The binding site on the Type IV secretion protein Rhs from Psychrobacillus posed a mixed chemical problem. Its helices and loops set greasy side chains among acidic ones, so a nanobody had to cover the nonpolar surface without stranding polar groups away from water. All structures and outcomes here came from computation, not from measurement.

Target: MNKLKNAIQNNTFNVDELSEIRKEMADLGITKVYDEALIKIDFGKYLRGLMGDPPSAMINPHAHHILFKKGLGQKQQELVREGQEILRRYGVDPIIGVENLVWAPNAVTGQHSLDALKEVVARLRAIEAIDGDFDDIVETLNDLGDIASTR

Starting nanobody: QVQLQESGGGLVQAGDSLRLSCTTSGSTFRILAMGWFRQAPGEEREFGASILVNGSTDYADSVKGRFTISRDNAKNTVYLQMNSLKAEDTAVYYCAASRKYSPRTESDFKYWGQGTQVTVSS

A model of the two together, with the target as the first chain:
């Protein structure tokens, strides 16, 4: 698992290869273990390789998951799981998909609050409820990411 | 739904320069690799140039040193600067986009513009 994690964070695989890897993990019944290992990749290195450097004026930038990659406690984790299922139905990998990643300043507490998570999930639900498309999902993620990146 | 619109095509003389533009609709430009392909009459469509989200570029050998691809994320636009144009550059030029971070083949580009005609006369 560590070798695969390093290969992913070094941008060795394209989106189709990553999707096929996850399908193979599903066939083996280990997608939970796989996703838990992926949460530990160096997302700063990963995002820099794919999207370029963070804004130079941003203080203590980090790669931030717009929909959290993991919840703190049972309430958050249930919402995270629901939001991640929505993203996957729209073809967005919630852990490694750059659609769900943004550079954000690391100086702000509360970036991972339950209220922030509730808003993200509510917006994703709203798009699905009106039978929206991939562009609607990315637009919503852009808006939420802009909020996170300016804190 | 990603929609691509090319502009800037036309009739020019050999040796002239021309700048093509391609604007994306919607919110996805920031995550798209962009490319320019071209198709001369009676020929297969061929790769011209590509630019990744991180700014990395690639060129077909036939256009290296004469063509420059660039992107402006604020305007959701990709450009192709074509210098020292030759008669063999005459083609319909297509803007294309891929959700793959490093597209390797034409089939990796899922979104296509309608094309713009470039004609280079001697």
């Amino acid at each position: 698992m560590n070798k695969l994690k390093n290969a992913i964070q070094n941008n060795t695989f394209n989106v189709d290869e990553l999707s096929e890897i996850r399908k193979e993990m599903a066939d083996l019944g280990i997608t939970k273990v796989y996703d838990e290992a992926l949460i530990k990749i160096d997302f700063g290195k990963y995002l820099r390789g794919l999207m370029g450097d963070p804004p130079s004026a941003m203080i203590n930038p980090h790669a931030h998951h717009i929909l959290f990659k993991k919840g703190l406690g049972q309430k958050q984790q249930e919402l995270v799981r629901e939001g991640q299922e929505i993203l996957r139905r729209y073809g967005v990998d919630p852990i490694i998909g750059v659609e769900n990643l943004v550079w954000a300043p690391n100086a702000v507490t509360g970036q991972h609050s339950l209220d922030a998570l509730k808003e993200v999930v509510a917006r994703l639900r709203a798009i699905e409820a009106i039978d929206g498309d991939f562009d609607d999902i990315v637009e919503t993620l852009n808006d939420l990411g802009d909020i996170a990146s300016t804190r | 739904q990603v929609q691509l619109q090319e502009s800037g095509g036309g009739l020019v003389q050999a040796g002239d320069s021309l700048r093509l533009s391609c604007t994306t609709s919607g919110s996805t430009f920031r995550i798209l690799a962009m490319g320019w392909f071209r198709q001369a009459p009676g020929e297969e469509r061929e790769f011209g140039a590509s630019i990744l989200v991180n700014g990395s570029t690639d060129y077909a050998d036939s256009v290296k040193g004469r063509f420059t691809i660039s992107r402006d994320n604020a305007k959701n636009t990709v450009y192709l600067q074509m210098n020292s144009l030759k008669a063999e550059d005459t083609a319909v030029y297509y803007c294309a986009a891929s959700r793959k971070y490093s597209p390797r083949t034409e089939s990796d580009f899922k979104y296509w513009g309608q094309g713009t005609q470039v004609t280079v006369s001697s």

Numbering ran sequentially along each chain, not by an antibody scheme. Every substitution was in the binder, and each mutant was compared with the template, the best design up to that point.

## Mutant 1: R30K and Y101N

This mutant was predicted to be a far weaker binder than the template. In CDR1, R30 had hydrogen-bonded to target N142 and the backbone of target V98 and E99. In CDR3, Y101 had rested against target V15 and V98. Lysine offers fewer hydrogen-bond donors and asparagine has no ring, so either loss could have mattered, but no reliable pose emerged.

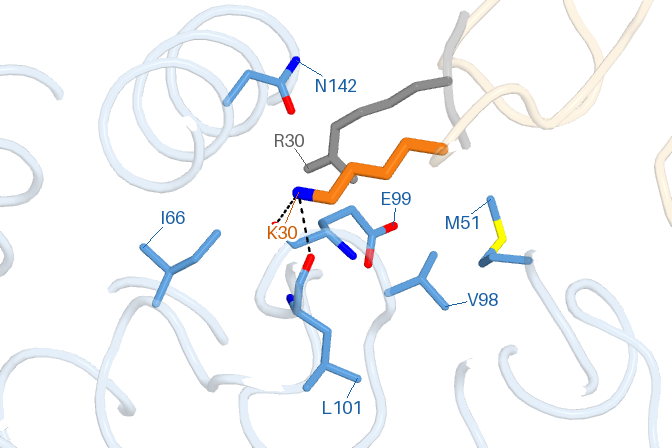
R30K near target V98, E99 and N142, with the old side chain gray, the new one orange and target residues blue. The close-ups each come from a single predicted structure, whose polar contacts are dashed; the text follows the consensus of the predictions, so the two can differ.

## Mutant 2: K100I and S102Y

The binder with these CDR3 substitutions was predicted to outbind the template, and replaced it. I100 touched target D16, as lysine had. S102 had lacked a stable contact, whereas Y102 lay against target N14, V15 and D16, bonding through its backbone to D16 and also to the G49 backbone. That added surface plausibly helped, though neither substitution was tested alone.

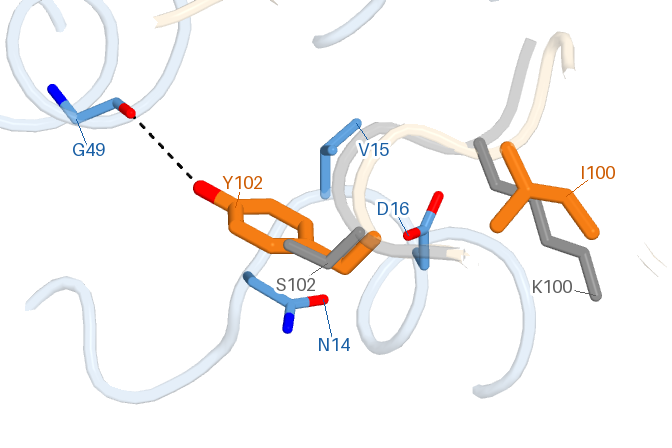
S102Y and K100I beside target N14, V15, D16 and G49.

## Mutant 3: G26L and Y102W

These substitutions were expected to weaken binding severely, and the mutant could not be placed with confidence. G26 in CDR1 had only grazed target D135. Leucine may have restricted the loop, or tryptophan may have fitted poorly where Y102 had met target N14, V15 and D16.

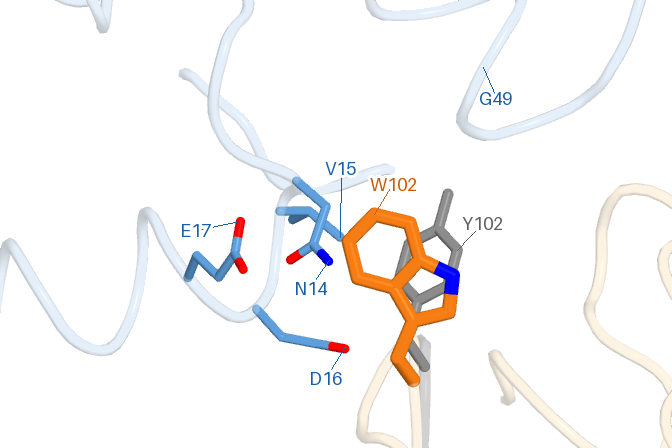
Y102W laid onto the template's pose, near target N14, V15, D16 and G49.

## Mutant 4: S27R

With S27R, predicted binding fell below the template's. The S27 backbone in CDR1 had hydrogen-bonded to target D135 and N142. Arginine formed a salt bridge with target E139 but lost both bonds and the contact with target V138. Here the charge pair apparently did not repay those losses.

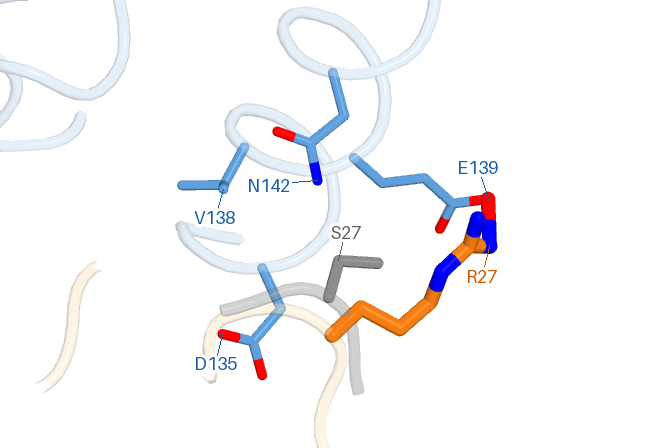
S27R beside target D135, V138, E139 and N142.

## Mutant 5: I31S and Y102W

This variant was modelled as a much weaker binder, with no dependable pose. I31 in CDR1 had nestled against target V98, E99, F134 and V138, a largely greasy patch that serine would cover poorly. Tryptophan again replaced Y102, however, so the blame could not be assigned.

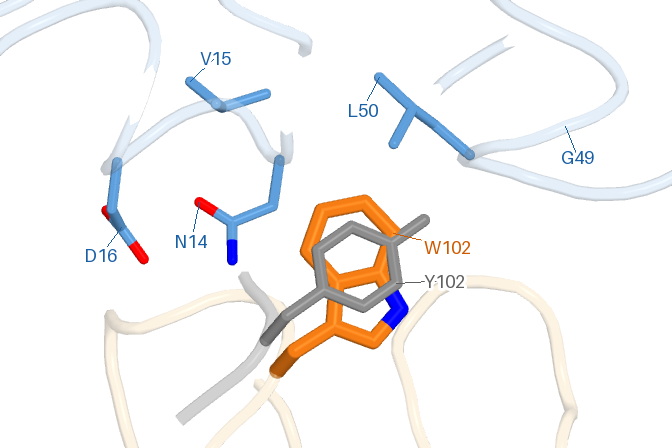
Y102W near target N14, V15, D16, G49 and L50.

## Mutant 6: T28S and R99A

The binder with this pair was predicted to underperform the template badly. T28 in CDR1 and R99 in CDR3 had both leaned on target F134. Removing a methyl group from one and most of the other's side chain may have uncovered that ring, although no trustworthy pose was available to check.

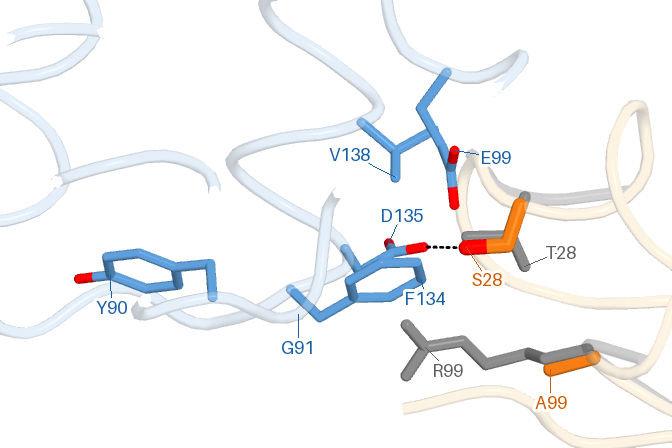
T28S and R99A around target E99, F134, D135 and V138.

## Mutant 7: I31V

I31V was expected to improve binding, and the mutant became the template. Valine, one carbon smaller, kept the contacts with target V98, E99 and F134 but gave up V138. Binder T28 gained contact with target D135, while binder S27 lost V138. A smaller nonpolar side chain may have let CDR1 settle more comfortably.

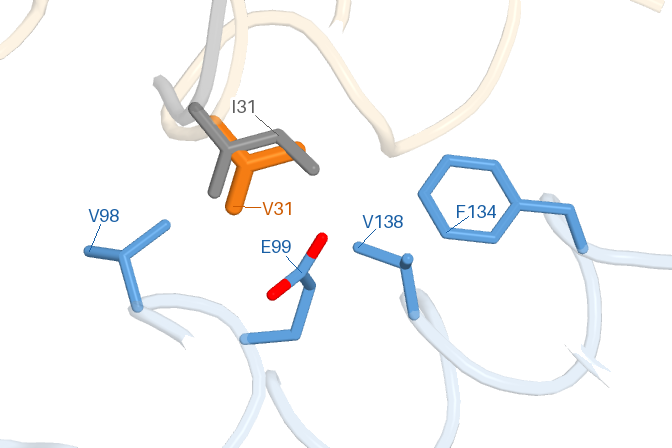
I31V among target V98, E99, F134 and V138.

## Mutant 8: N54Y and R99L

This pair's predicted standing was far below the template's, and its pose was unresolved. N54 in CDR2 had hydrogen-bonded to the backbone of target G49, and binder R99 to that of target G91. Tyrosine is much bulkier than asparagine and leucine's side chain cannot hydrogen-bond, so both links were probably at risk.

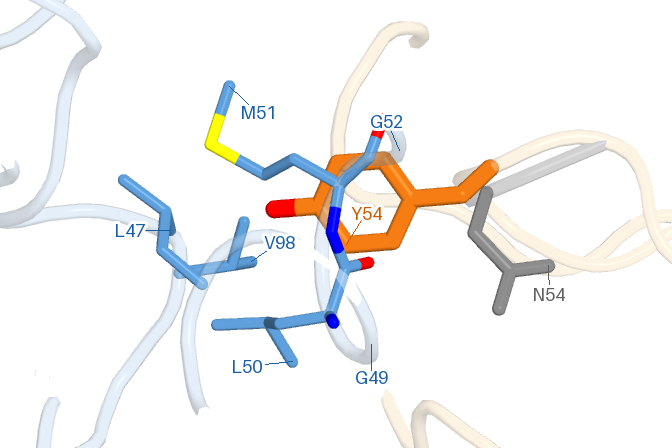
N54Y laid onto the template's pose, near target G49, L50 and M51.

## Mutant 9: L32Y and V53I

This mutant was predicted to be a stronger binder and was carried forward as the template. In CDR2, V53 had only skimmed target L50, M51 and V98, whereas the longer isoleucine sat against M51 and V98. In CDR1, Y32 brushed target F134, where leucine had made no lasting contact. Binder R99 gained a salt bridge with target E99, while binder R104 lost one with target E17 and binder Y102 stopped packing against target D16. Better nonpolar filling was a plausible cause, but the credit could not be divided.

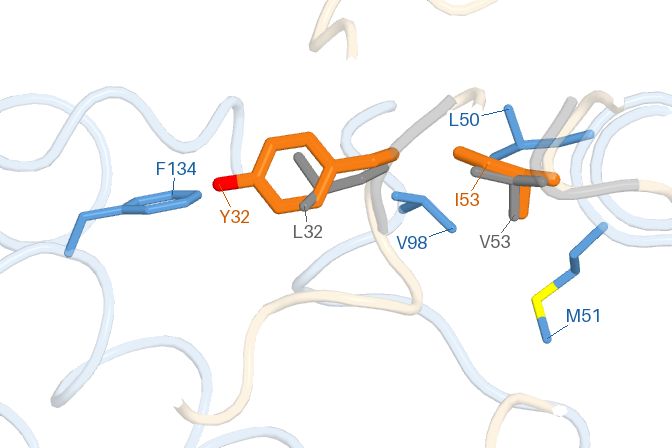
V53I and L32Y near target L50, M51, V98 and F134.

## Mutant 10: T28Y

The binder with T28Y was computed to fall far short of the template. Tyrosine kept threonine's contacts with target D135 and V138 but lost F134. Binder S27 also lost its bond to D135, binder V31 left F134, and binder I53 left target V98. The large ring seemed to disturb the fit well beyond its own position.

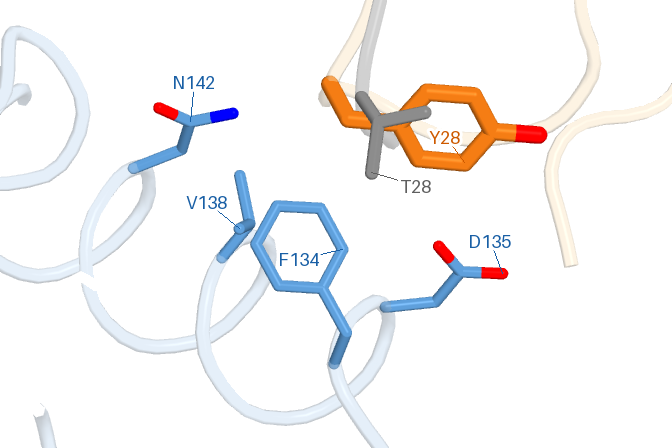
T28Y beside target F134, D135, V138 and N142.

## Mutant 11: S27R and Y101F

These substitutions were expected to weaken binding. R27 formed a salt bridge with target D143, and its backbone bonded to target E139 and N142 instead of D135 and N142. Without the hydroxyl, F101 lost its bond and packing with target V98, though it still touched V15 and L50. Binder T28, I53 and Y102 each shed a nonpolar contact, suggesting a general loosening.

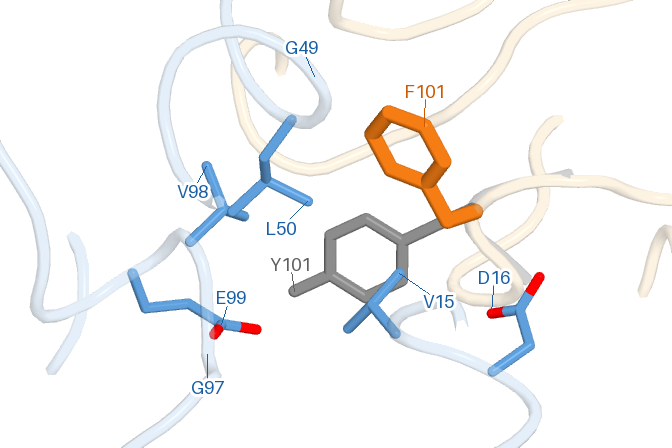
Y101F near target V15, D16, L50 and V98.

## Mutant 12: V31I and I100Y

With this pair, predicted binding dropped far below the template's. I31 regained target V138, and Y100 pressed on target D16, which isoleucine had only grazed. Yet binder S27 lost its bond to target D135, binder Y102 its bond to target G49, and binder I53 its contact with target V98. Added bulk may have displaced more useful interactions.

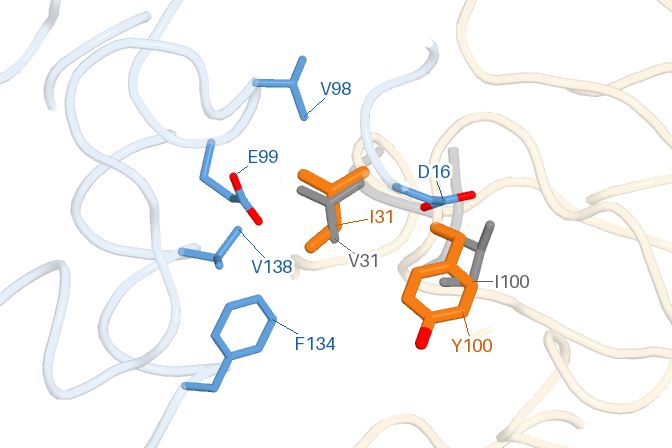
V31I and I100Y with target D16, V98, F134 and V138.

## Mutant 13: S27R and Y102S

This variant was modelled as about as effective as the template, which stayed in place. R27 formed salt bridges with target D143 and D146, while S102 gave up tyrosine's contacts and only skimmed target D16. Binder Y101 switched its hydrogen bond from the target V98 backbone to that of G49. Gains may have offset losses, so Y102 was apparently not indispensable.

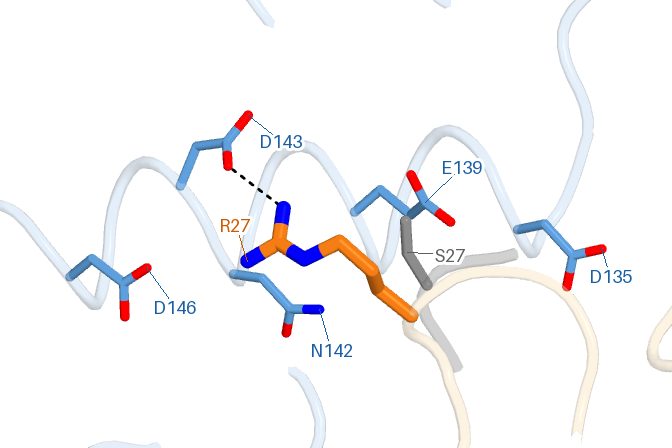
S27R near target D135, E139, N142, D143 and D146.

## Mutant 14: L52R and Y101F

The binder with this pair was predicted to roughly match the template and was not adopted. Position 52 in CDR2 made no persistent contact with either side chain. F101 again lost target V98 but kept V15, L50 and its backbone bond to D16, while binder Y102 lost target V15 and G49. The contacts did not explain why these losses cost so little.

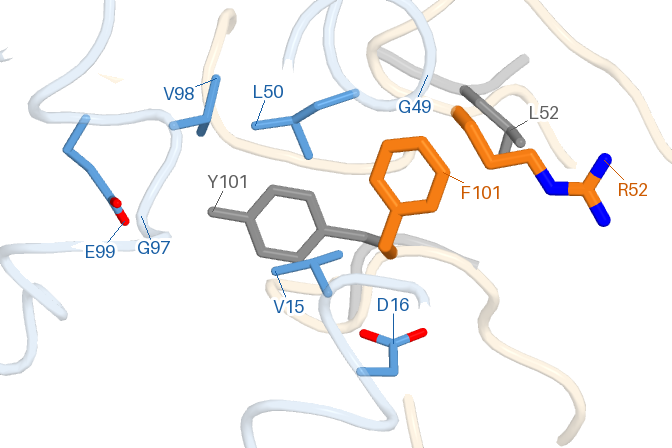
Y101F and L52R, with target V15, D16, L50 and V98.

## Mutant 15: N54K and Y102R

These substitutions were expected to weaken binding sharply, and gave no credible pose. N54 and Y102 had both hydrogen-bonded to the target G49 backbone, while touching target M51 and V15, respectively. Long, charged side chains may have suited those partly greasy surroundings poorly.

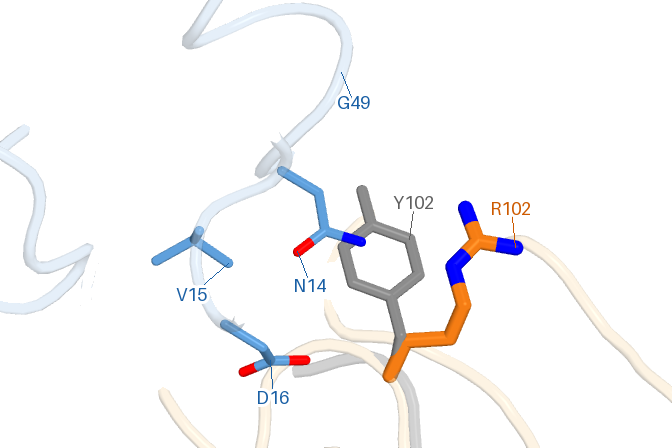
Y102R laid onto the template's pose, near target N14, V15, D16 and G49.

## Mutant 16: Y101Q and Y102K

This pair stood far below the template in the predictions. Q101 touched only target N14 and L50, and K102 merely brushed target N11 and N14. The tyrosines' hydrogen bonds and their cover over target V15 disappeared, as did binder S27's bond to target D135. Flexible polar chains seemed a poor substitute for two rings.

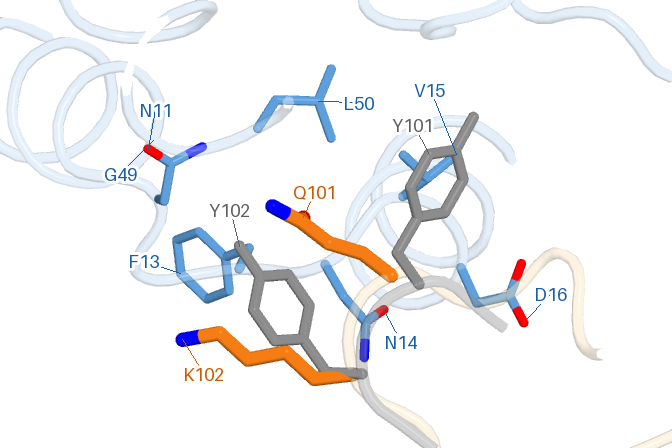
Y101Q and Y102K near target N11, N14, V15 and L50.

## Mutant 17: R30L and N54L

This mutant was predicted to be a far weaker binder, and its placement was uncertain. Leucine side chains could not reproduce the hydrogen bonds from R30 to target V98, E99 and N142, or from N54 to target G49. Either polar link might have been needed to position the binder.

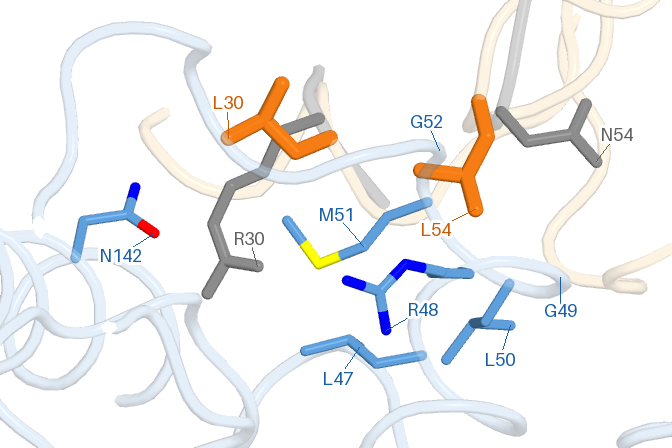
N54L and R30L laid onto the template's pose, near target G49, M51 and N142.

## What the target wanted

The best design was mutant 9, carrying I31V, L32Y, V53I, K100I and S102Y. It was predicted to bind far better than the starting nanobody, with moderate confidence in its modelled interface.

Final nanobody: QVQLQESGGGLVQAGDSLRLSCTTSGSTFRVYAMGWFRQAPGEEREFGASILINGSTDYADSVKGRFTISRDNAKNTVYLQMNSLKAEDTAVYYCAASRIYYPRTESDFKYWGQGTQVTVSS

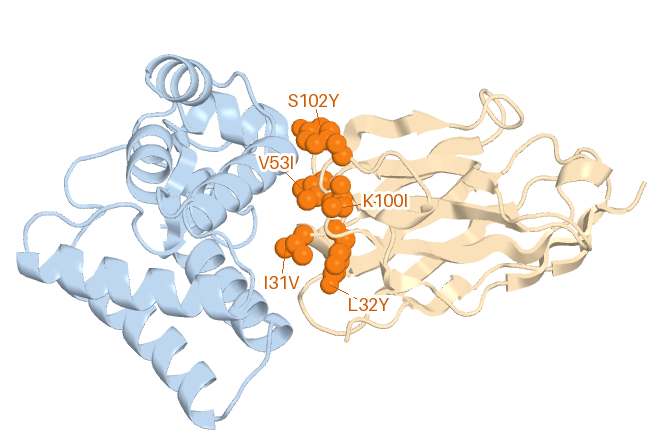
The final complex, with the target pale blue, the binder pale orange and side chains that differ from the start as orange spheres.

The predictions favored compact side chains in CDR1: S27 with its backbone bonded to target D135 and N142, and T28 and V31 against target F134. In CDR2 they favored nonpolar I53 against target M51 and V98. In CDR3 they favored rings at 101 and 102, around target V15, although F101 and S102 were each tolerated in one pairing.

Binder R30, N54 and R99 supplied hydrogen bonds to the target's backbone. Every mutant replacing one fared far worse, though always with a second substitution present.

The predictions argued against a bulky ring at 28, and against arginine at 27, whose salt bridges to the target's acids never produced a net gain. Pairs with a small or flexible polar residue at 101, or with tryptophan or a positive charge at 102, also did poorly. Overall, the predictions favored closely fitted nonpolar contacts that left the backbone hydrogen bonds intact.